Design review of a nanobody against a DUF1653 domain protein

The target is a DUF1653 domain-containing protein from an Alphaproteobacteria bacterium, and the sequence shown may be one domain of it.

Target sequence: MTEPTRQFSTYRHYQGGVYLVLTQGVHTETGEDLTVYACALSGKVFCRPTAMFHEVITENGYQGPRFIPFAQTYTKAQCKSLRYDDTAN

Starting nanobody, numbered sequentially along the chain: QVQLVETGGGLVQAGGSLRLSCAASGNIFSKSLMGWYRQAPGKQRELVAAINPRGLPLYADSVQGRFTISRDNAKNAVYLQMNSLTPEDTAVYFCNANRPGYGDPDYSDSYWGQGTQVTVSS

Co-folded model of the target and the binder:
Amino acid sequence: MTEPTRQFSTYRHYQGGVYLVLTQGVHTETGEDLTVYACALSGKVFCRPTAMFHEVITENGYQGPRFIPFAQTYTKAQCKSLRYDDTAN
Amino acid sequence: QVQLVETGGGLVQAGGSLRLSCAASGNIFSKSLMGWYRQAPGKQRELVAAINPRGLPLYADSVQGRFTISRDNAKNAVYLQMNSLTPEDTAVYFCNANRPGYGDPDYSDSYWGQGTQVTVSS
């Protein structure tokens, strides 16, 4: 089954980074729901518990969502430039 | 030591254009997510646009289609072309360089300029 063109939800981390949610998963040993997301800078993929991704926090003089959603999304083709490369210019 | 220096702010009439520039010193520019943020009186600082090292841009909804972010990695500079300006765009605009660590997205190096005032009169 072929998927249609995928768009990825965009979030700003409260400390300034930009990230794309790629998918959701389940930790096979604990059953915990996970959010899988990529750094827009490096293309590196991270996982964390979905509840933690959407957590409202009070840290470093900030109160609000850990990740702030944006309406803009990206296609898979646009995300090819997410990959970090030491020679990138 | 990292310095970000914004230029290009000023007073412009509604419907007009401005181009902001940010020059970065130090060795971090080519590996950073570069961005423009703005803060209007009585409001929180908000992201306007960001661009990664390979040119993938991100825009706030309120500026999509009117603003264009670009970067020149050879000159260590990032630019914001602002067209069709309205009084709602009036704010101090800040340049940002963000380099999250590979091991922990909650701990990143973030550098800020001093800001440049943009005022859009009706």

Every complex described here is a computer model, and every effect on binding is a prediction judged from those modelled interfaces, not a measurement.

The first round brings in K31F and S32M, neighbours in CDR1, the first of the nanobody's three binding loops. In the starting design, K31 packs against the target's Y84, while S32 makes only slight contact with the target's L41. Predicted binding is weaker with the pair in place, so the starting design remains the current lead. The altered complex has no reliable modelled placement, so there are no new contacts to read. Both mutations replace a polar side chain with a nonpolar one, which may suit this edge of the interface poorly, but the two effects cannot be separated.

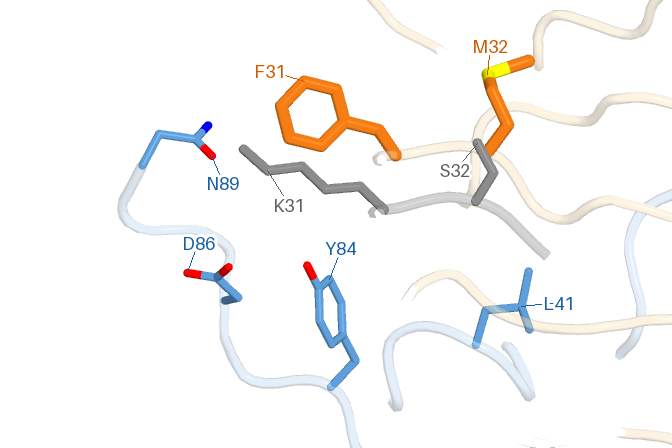
K31F and S32M in close-up, old side chains gray and new ones orange, near the target's L41, Y84, D86 and N89 in blue. In every panel, a dashed line is a polar contact in that particular model; only those that persist from model to model count as bonds in the text.

The next round turns to CDR3, the third binding loop, with Y102M and P105L. Y102 has no lasting contact with the target in the current lead. P105 sits against a nonpolar patch formed by the target's Y19, Y37 and F46. The pair lowers predicted affinity, and the current lead stays. Again the model does not settle on a trustworthy pose. Leucine is as nonpolar as proline, so a loss of greasy character does not account for the result; leucine's larger size might, though Y102M could be responsible instead.

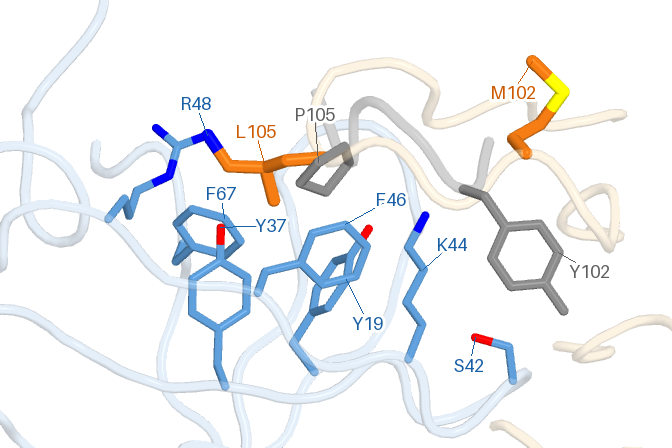
Y102M and P105L in close-up, with the target's Y19, Y37, S42, K44, F46, R48 and F67.

Y59L and Y107V come next. Y59, in CDR2, holds the target's Q72 through a hydrogen bond from its own backbone, and Y107, in CDR3, only grazes the target's Q15. With both mutations, predicted binding is stronger, and the double mutant becomes the current lead. L59 keeps the backbone hydrogen bond to Q72, as can happen when a contact does not depend on the side chain. V107 has no steady contact at all. Nothing in these contacts explains the gain, and the round does not show which mutation supplies it.

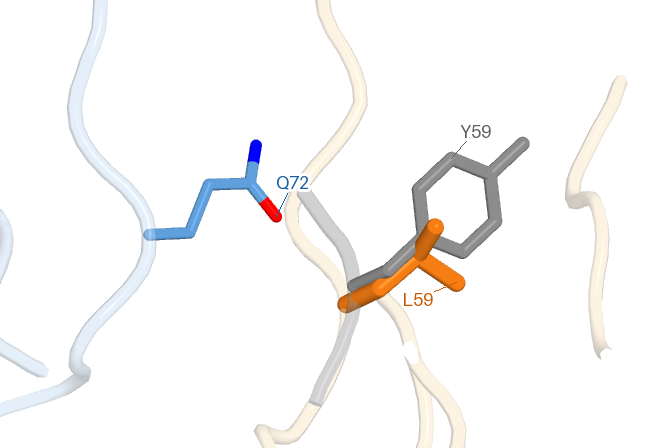
Y59L in close-up, beside the target's Q72.

The new position 59 is changed again in the following round, as L59D, together with L33M in CDR1. L33 packs on the target's V18, and L59 contributes its backbone hydrogen bond to Q72. Predicted affinity is much lower, and the current lead is kept. No dependable pose emerges for the variant. Methionine at 33 is still nonpolar, so the sharper chemical change is the negative charge introduced at 59. That makes L59D the likelier source of trouble, but only as an inference, because neither mutation is tried alone.

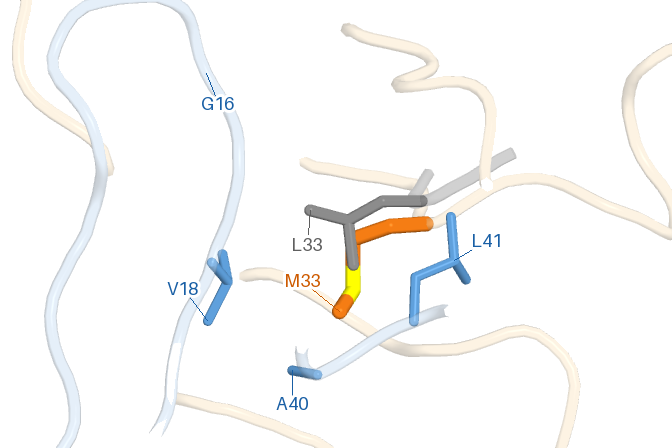
L33M in close-up, with the target's G16, V18, A40 and L41.

S30R in CDR1 and G103Y in CDR3 are the next pair. S30 has no steady contact with the target, and G103 makes only faint contact with the target's K44 and F46. Predicted binding is far stronger, and this version takes over as the current lead. R30 still finds no lasting partner, whereas Y103 now packs on K44. A plausible reason is that tyrosine offers a broad aromatic surface where glycine has no side chain to offer. The contacts therefore point towards G103Y, though a contribution from S30R is not ruled out.

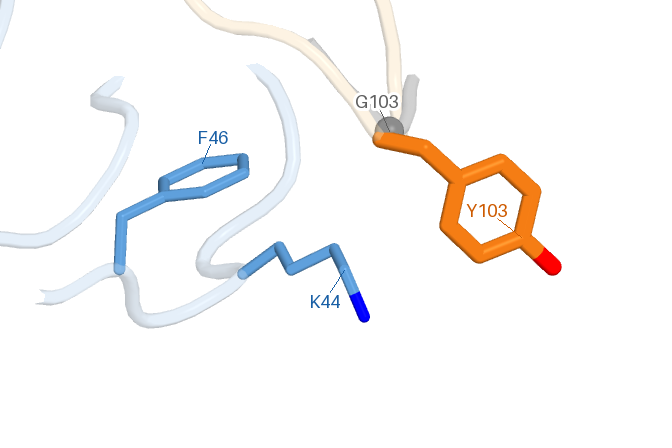
G103Y in close-up, with the target's K44 and F46.

R54H in CDR2 and D106Q in CDR3 follow. R54 packs on the target's S81. D106 does more: it hydrogen-bonds to the target's H13 and forms salt bridges with the target's R48 and R66. The outcome is a large drop in predicted affinity, and the current lead is unchanged. The variant has no pose firm enough to describe. Glutamine is polar but uncharged, so it cannot replace the salt bridges of D106 with two arginines. That is a sensible explanation, although R54H may add to the loss.

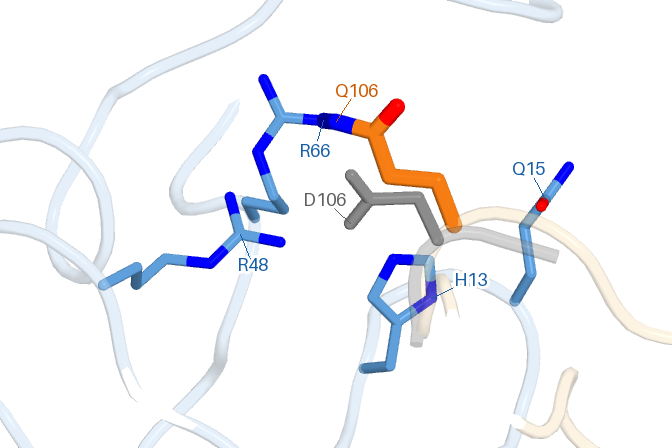
D106Q in close-up, with the target's H13, Q15, R48 and R66.

K31R is tested alone. In the current lead, K31 has moved away from Y84 and has only a light touch on the target's L41. Predicted binding is essentially unchanged, so the mutation is not carried forward. R31 lightly touches L41, D86 and T87, and elsewhere the binder's L58 loses its packing on the target's T10. Arginine keeps the positive charge of lysine, which fits a neutral result. The model shows R31 near the acidic D86 but no salt bridge between them.

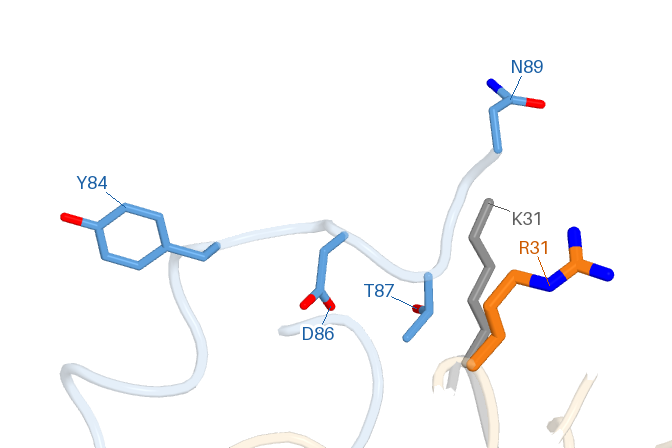
K31R in close-up, with the target's Y84, D86, T87 and N89.

The following round joins L56Q in CDR2 to S110Y near the end of CDR3. L56 packs on the target's Y74, Q78 and L82, and S110 barely meets Q15. Predicted binding is much weaker with these two, and the current lead holds. The modelled interface is too uncertain to assign new contacts. Glutamine is more polar than leucine and may be less at home against Y74 and L82, while tyrosine is far bulkier than serine. Either change could matter, and the round does not tell them apart.

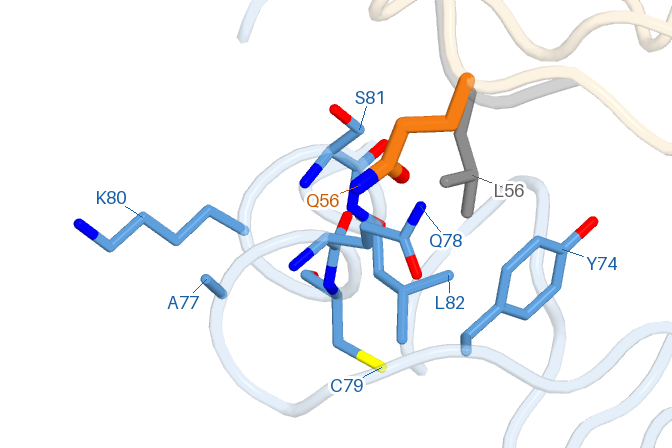
L56Q in close-up, the variant laid onto the earlier design's pose, with the target's Y74, A77, Q78, C79, K80, S81 and L82.

K31M and L58Q are then combined. K31 still has only its slight contact with L41, but L58, in CDR2, packs across the target's T10, V18, F70 and Q72. Predicted affinity falls steeply, and the current lead is retained. M31 touches L41 as lightly as lysine did. Q58 keeps V18 and F70 but gives up T10 and Q72, and the backbone hydrogen bonds from P57 and L59 to Q72 disappear as well. A polar side chain in a largely nonpolar site is the probable reason, with some share for K31M still possible.

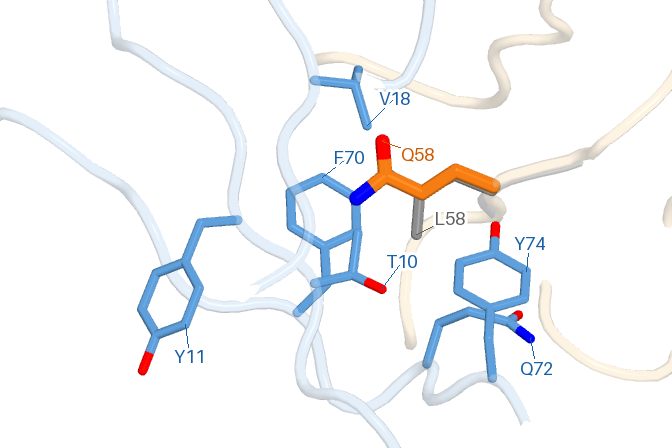
L58Q in close-up, with the target's T10, Y11, V18, F70, Q72 and Y74.

S110N is a single mutation at the position where tyrosine appeared earlier. S110 only brushes against the target's Q15. Predicted binding is stronger, and S110N joins the current lead. The side chain of N110 now hydrogen-bonds to the backbone of Q15, and nearby S108 gains packing on the same residue. Asparagine is larger than serine and still polar, which probably lets it make a contact that serine did not. Because nothing else changes in this round, the predicted gain belongs to S110N.

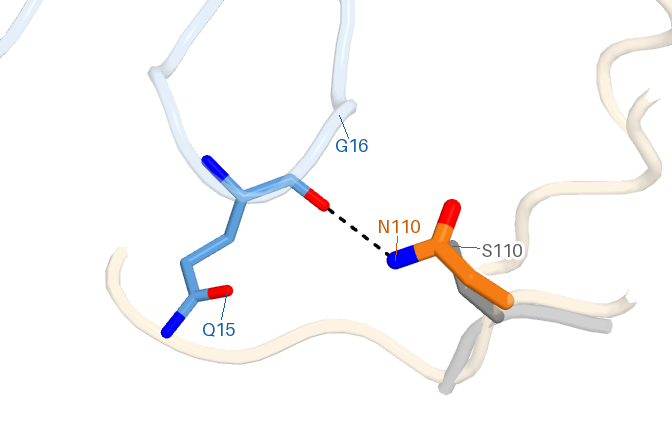
S110N in close-up, with the target's Q15 and G16.

L33E and D104Y make up the next variant. L33 packs on the target's V18, and D104, in CDR3, has a marginal contact with the target's F46. The pair makes predicted binding far weaker, and the current lead stands. E33 gains a salt bridge with the target's R12 and a side-chain hydrogen bond to the backbone of G17, and the binder's own Y37 also hydrogen-bonds to R12. Y104 still only skims F46. Against these gains, N52 loses its hydrogen bond to A40, Y103 its packing on K44 and S108 its packing on Q15. A charged side chain may simply be a poor replacement for leucine beside V18, but D104Y is not cleared.

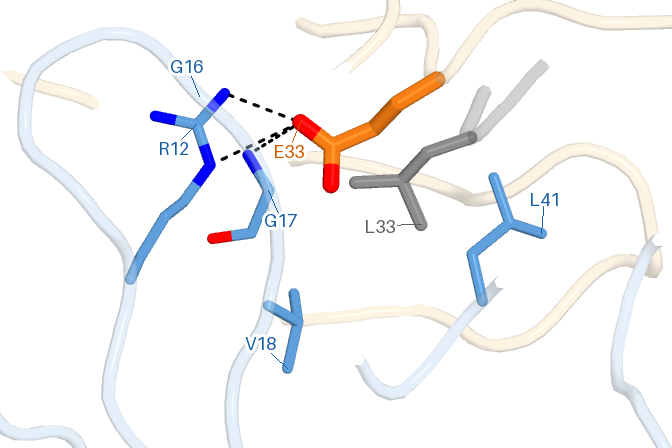
L33E in close-up, with the target's R12, G16, G17, V18 and L41.

L56Y is another single mutation, at a CDR2 position already seen with glutamine. In the current lead, L56 packs on the target's Y74 and Q78. Predicted affinity is far lower, so leucine stays. Yet Y56 packs on Y74, Q78, S81 and L82, a wider set of neighbours than leucine has. The contacts do not explain the loss. Tyrosine is bulkier and more polar than leucine, and one or both properties may cost more here than the added packing returns.

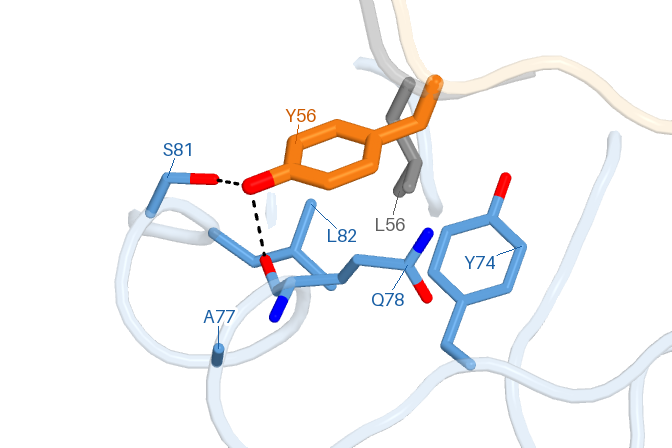
L56Y in close-up, with the target's Y74, A77, Q78, S81 and L82.

P100W and Y102I both fall in CDR3. P100 packs on the target's G17 and L41. Y102, which had no steady contact in the starting design, now packs on the target's S42, K44, Y84, A88 and N89. Predicted binding is much weaker, and the current lead is not replaced. The variant lacks a believable pose, so its contacts are unknown. Isoleucine has neither the aromatic ring nor the hydroxyl of tyrosine, and tryptophan is much larger than proline. Both are reasonable suspects, and the result belongs to the pair.

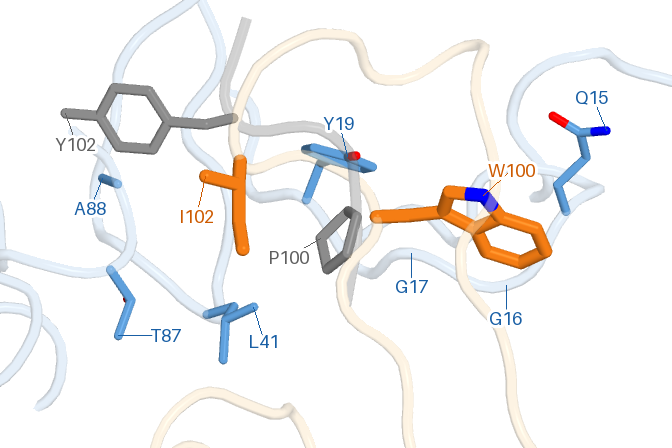
P100W and Y102I in close-up, with the target's Q15, G16, G17, Y19, L41, T87 and A88.

N52H is tried by itself in CDR2, where the side chain of N52 hydrogen-bonds to the backbone of the target's A40. Predicted affinity is lower, and the current lead keeps its asparagine. H52 hydrogen-bonds to the backbone of both A40 and L41 and packs on L41 and L82. In addition, the backbone of P105 gains a hydrogen bond to the target's Y19. The one listed loss is R54's packing on S81. Histidine's greater size may disturb the surroundings, but the contacts alone would not lead a reader to expect this result.

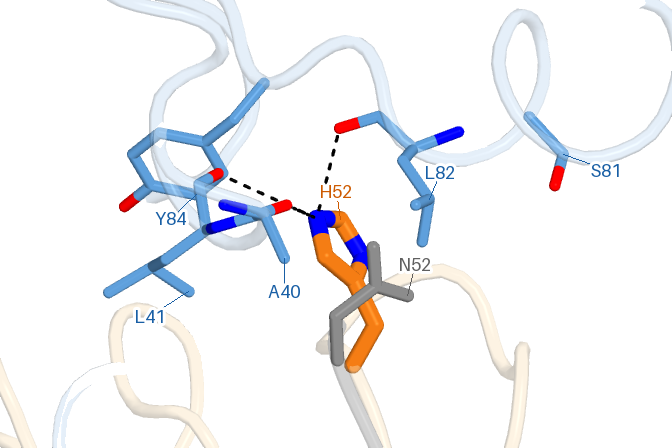
N52H in close-up, with the target's A40, L41, S81, L82 and Y84.

S108T, also a lone mutation, makes a small change in CDR3. The side chain of S108 hydrogen-bonds to the backbone of the target's Q15, and the residue packs on Q15 too. With threonine, predicted binding is weaker, and serine is kept. T108 still packs on Q15, but the hydrogen bond is gone. Threonine also carries a hydroxyl, so polarity is not what is missing; its slightly greater bulk may be what disturbs the contact.

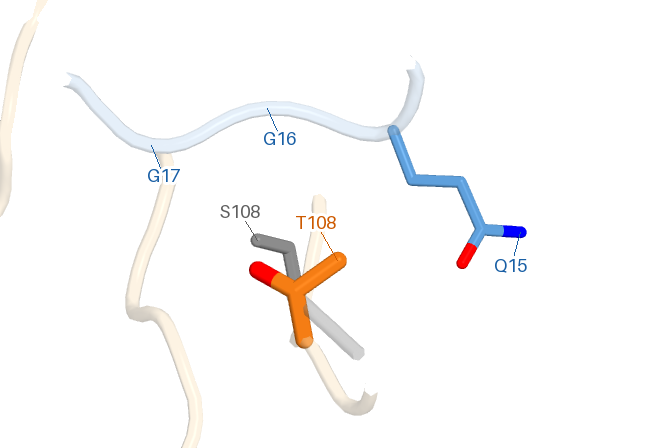
S108T in close-up, with the target's Q15, G16 and G17.

L58P and N98F arrive together. L58 packs on the target's T10, V18, F70 and Q72, and N98, in CDR3, packs on G16. Predicted affinity drops sharply, and the current lead survives. P58 has only a backbone hydrogen bond to Q72. F98 spreads over G16, G17, C39 and L41, while L33 gains packing on L41, the binder's Q44 packs on the target's Y62, and R54 hydrogen-bonds to the backbone of R83. R54 loses S81, L56 loses Q78, and P57 loses its backbone hydrogen bond to Q72. Proline is smaller than leucine, and the nonpolar packing lost at 58 is a likely part of the cost, whatever N98F adds.

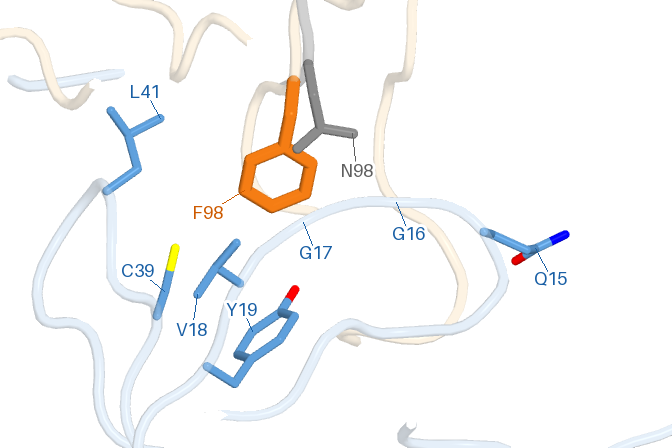
N98F in close-up, with the target's Q15, G16, G17, V18, Y19, C39 and L41.

Y102S and P105R change two CDR3 residues with substantial contacts. Y102 packs on S42, K44, Y84, A88 and N89. P105 packs on Y19, Y37 and F46, and its backbone hydrogen-bonds to H13. Predicted binding becomes far weaker, leaving the current lead in place. S102 has no steady partner, and R105 retains only a trace of contact with F46. K31 gains packing on Y84, and N52 and R54 gain side-chain hydrogen bonds to the backbones of S81 and R83. Meanwhile N98 loses G16, P100 loses G17 and Y103 loses K44. Serine is too small to replace tyrosine's surface, and arginine brings charge to a nonpolar patch; either or both may be to blame.

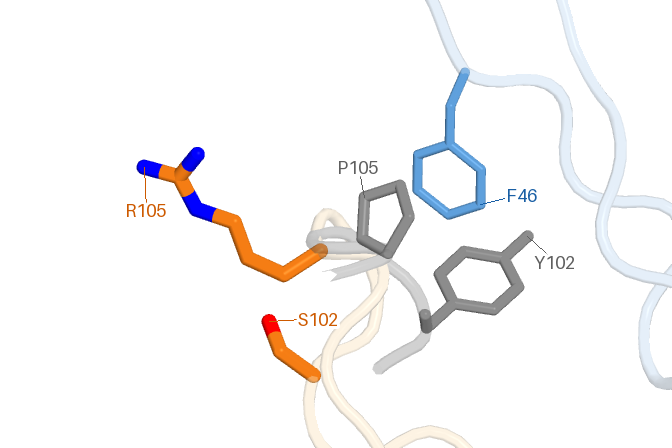
Y102S and P105R in close-up, the old binder laid onto the new pose, with the target's F46.

Y102W retains an aromatic ring at 102 and is paired with S108K. The residues being replaced are Y102, with its five target neighbours, and S108, with its hydrogen bond and packing at Q15. Predicted affinity is again far lower, and the current lead remains. W102 packs on K44 and D85 only. K108 packs on H13 and Q15 and hydrogen-bonds to Y19 and to the backbone of G16. L33 gains packing on G17 and L41, and L58 on Y74, but P100 loses G17 and Y103 loses K44. An aromatic ring at 102 is evidently not sufficient in this pairing. Tryptophan's size and lysine's added charge and length are both possible causes.

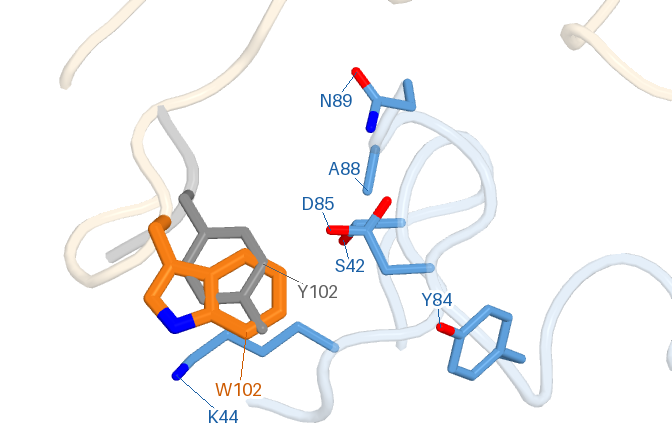
Y102W in close-up, with the target's S42, K44, Y84, D85, A88 and N89.

P100S and Y102L return to two CDR3 positions already seen. P100 packs on G17 and L41, and Y102 has the same broad contact with S42, K44, Y84, A88 and N89. This pair also makes predicted binding much weaker, and the current lead is unchanged. S100 makes only passing contact with G17, Y19, C39 and L41. L102 is left with a backbone hydrogen bond to K44, and Y103 no longer packs on K44. Leucine is nonpolar but not aromatic, and serine is smaller and more polar than proline, so the thinner contact is unsurprising, though it cannot be assigned to one mutation.

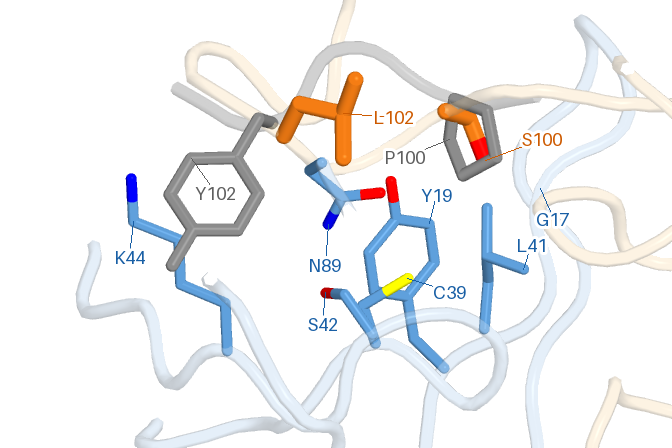
P100S and Y102L in close-up, with the target's G17, Y19, C39, L41, S42, K44 and N89.

The best design is therefore the current lead as it stands after S110N. It carries S30R, Y59L, G103Y, Y107V and S110N, and its predicted binding is far stronger than that of the starting nanobody.

Final nanobody: QVQLVETGGGLVQAGGSLRLSCAASGNIFRKSLMGWYRQAPGKQRELVAAINPRGLPLLADSVQGRFTISRDNAKNAVYLQMNSLTPEDTAVYFCNANRPGYYDPDVSDNYWGQGTQVTVSS

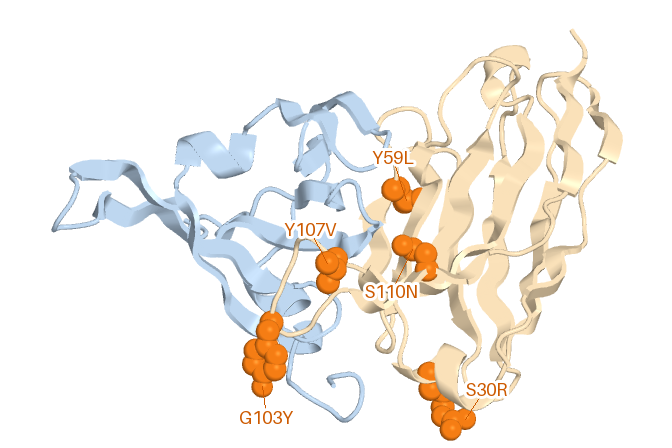
The whole final complex, target pale blue and binder pale orange, with the side chains that differ from the start shown as orange spheres.

For this target, the predictions favor a nonpolar core flanked by precise polar contacts. L58 covers T10, V18 and F70, L33 meets V18, and L56 lies on Y74 and Q78. Leucine is the best residue tried at all three. At 56 this is clearest, since L56Y fails alone; at 33 and 58 every replacement came with a second mutation. In CDR3, P105 fills the patch of Y19, Y37 and F46, and P100 rests on G17 and L41. The larger, smaller or charged replacements tried there all sit in losing pairs, so keeping both prolines is the cautious choice.

The polar contacts need particular side chains. D106 faces H13, R48 and R66, where a negative charge makes sense, though its only replacement was tested beside R54H. N52 reaches the backbone of A40, and S108 and N110 reach that of Q15. Single mutations support asparagine at 52, serine at 108, and asparagine over serine at 110.

Tyrosine is favored at 102, where it touches S42, K44, Y84, A88 and N89; methionine, isoleucine, serine, tryptophan and leucine all appear in weaker pairs. Tyrosine at 103 is promising against K44, with the reservation that it arrived with S30R. Leucine at 59 is acceptable while its backbone holds Q72, but aspartate there is a risk. At 31, lysine and arginine are predicted to be equivalent, and the nonpolar replacements appear only in losing pairs.

What to avoid, on these predictions, is polarity or charge in the leucine and proline sites, and extra bulk at 52, 56 or 108. A longer list of contacts is not a reliable guide either: L56Y and N52H both gain neighbours and still lose predicted affinity.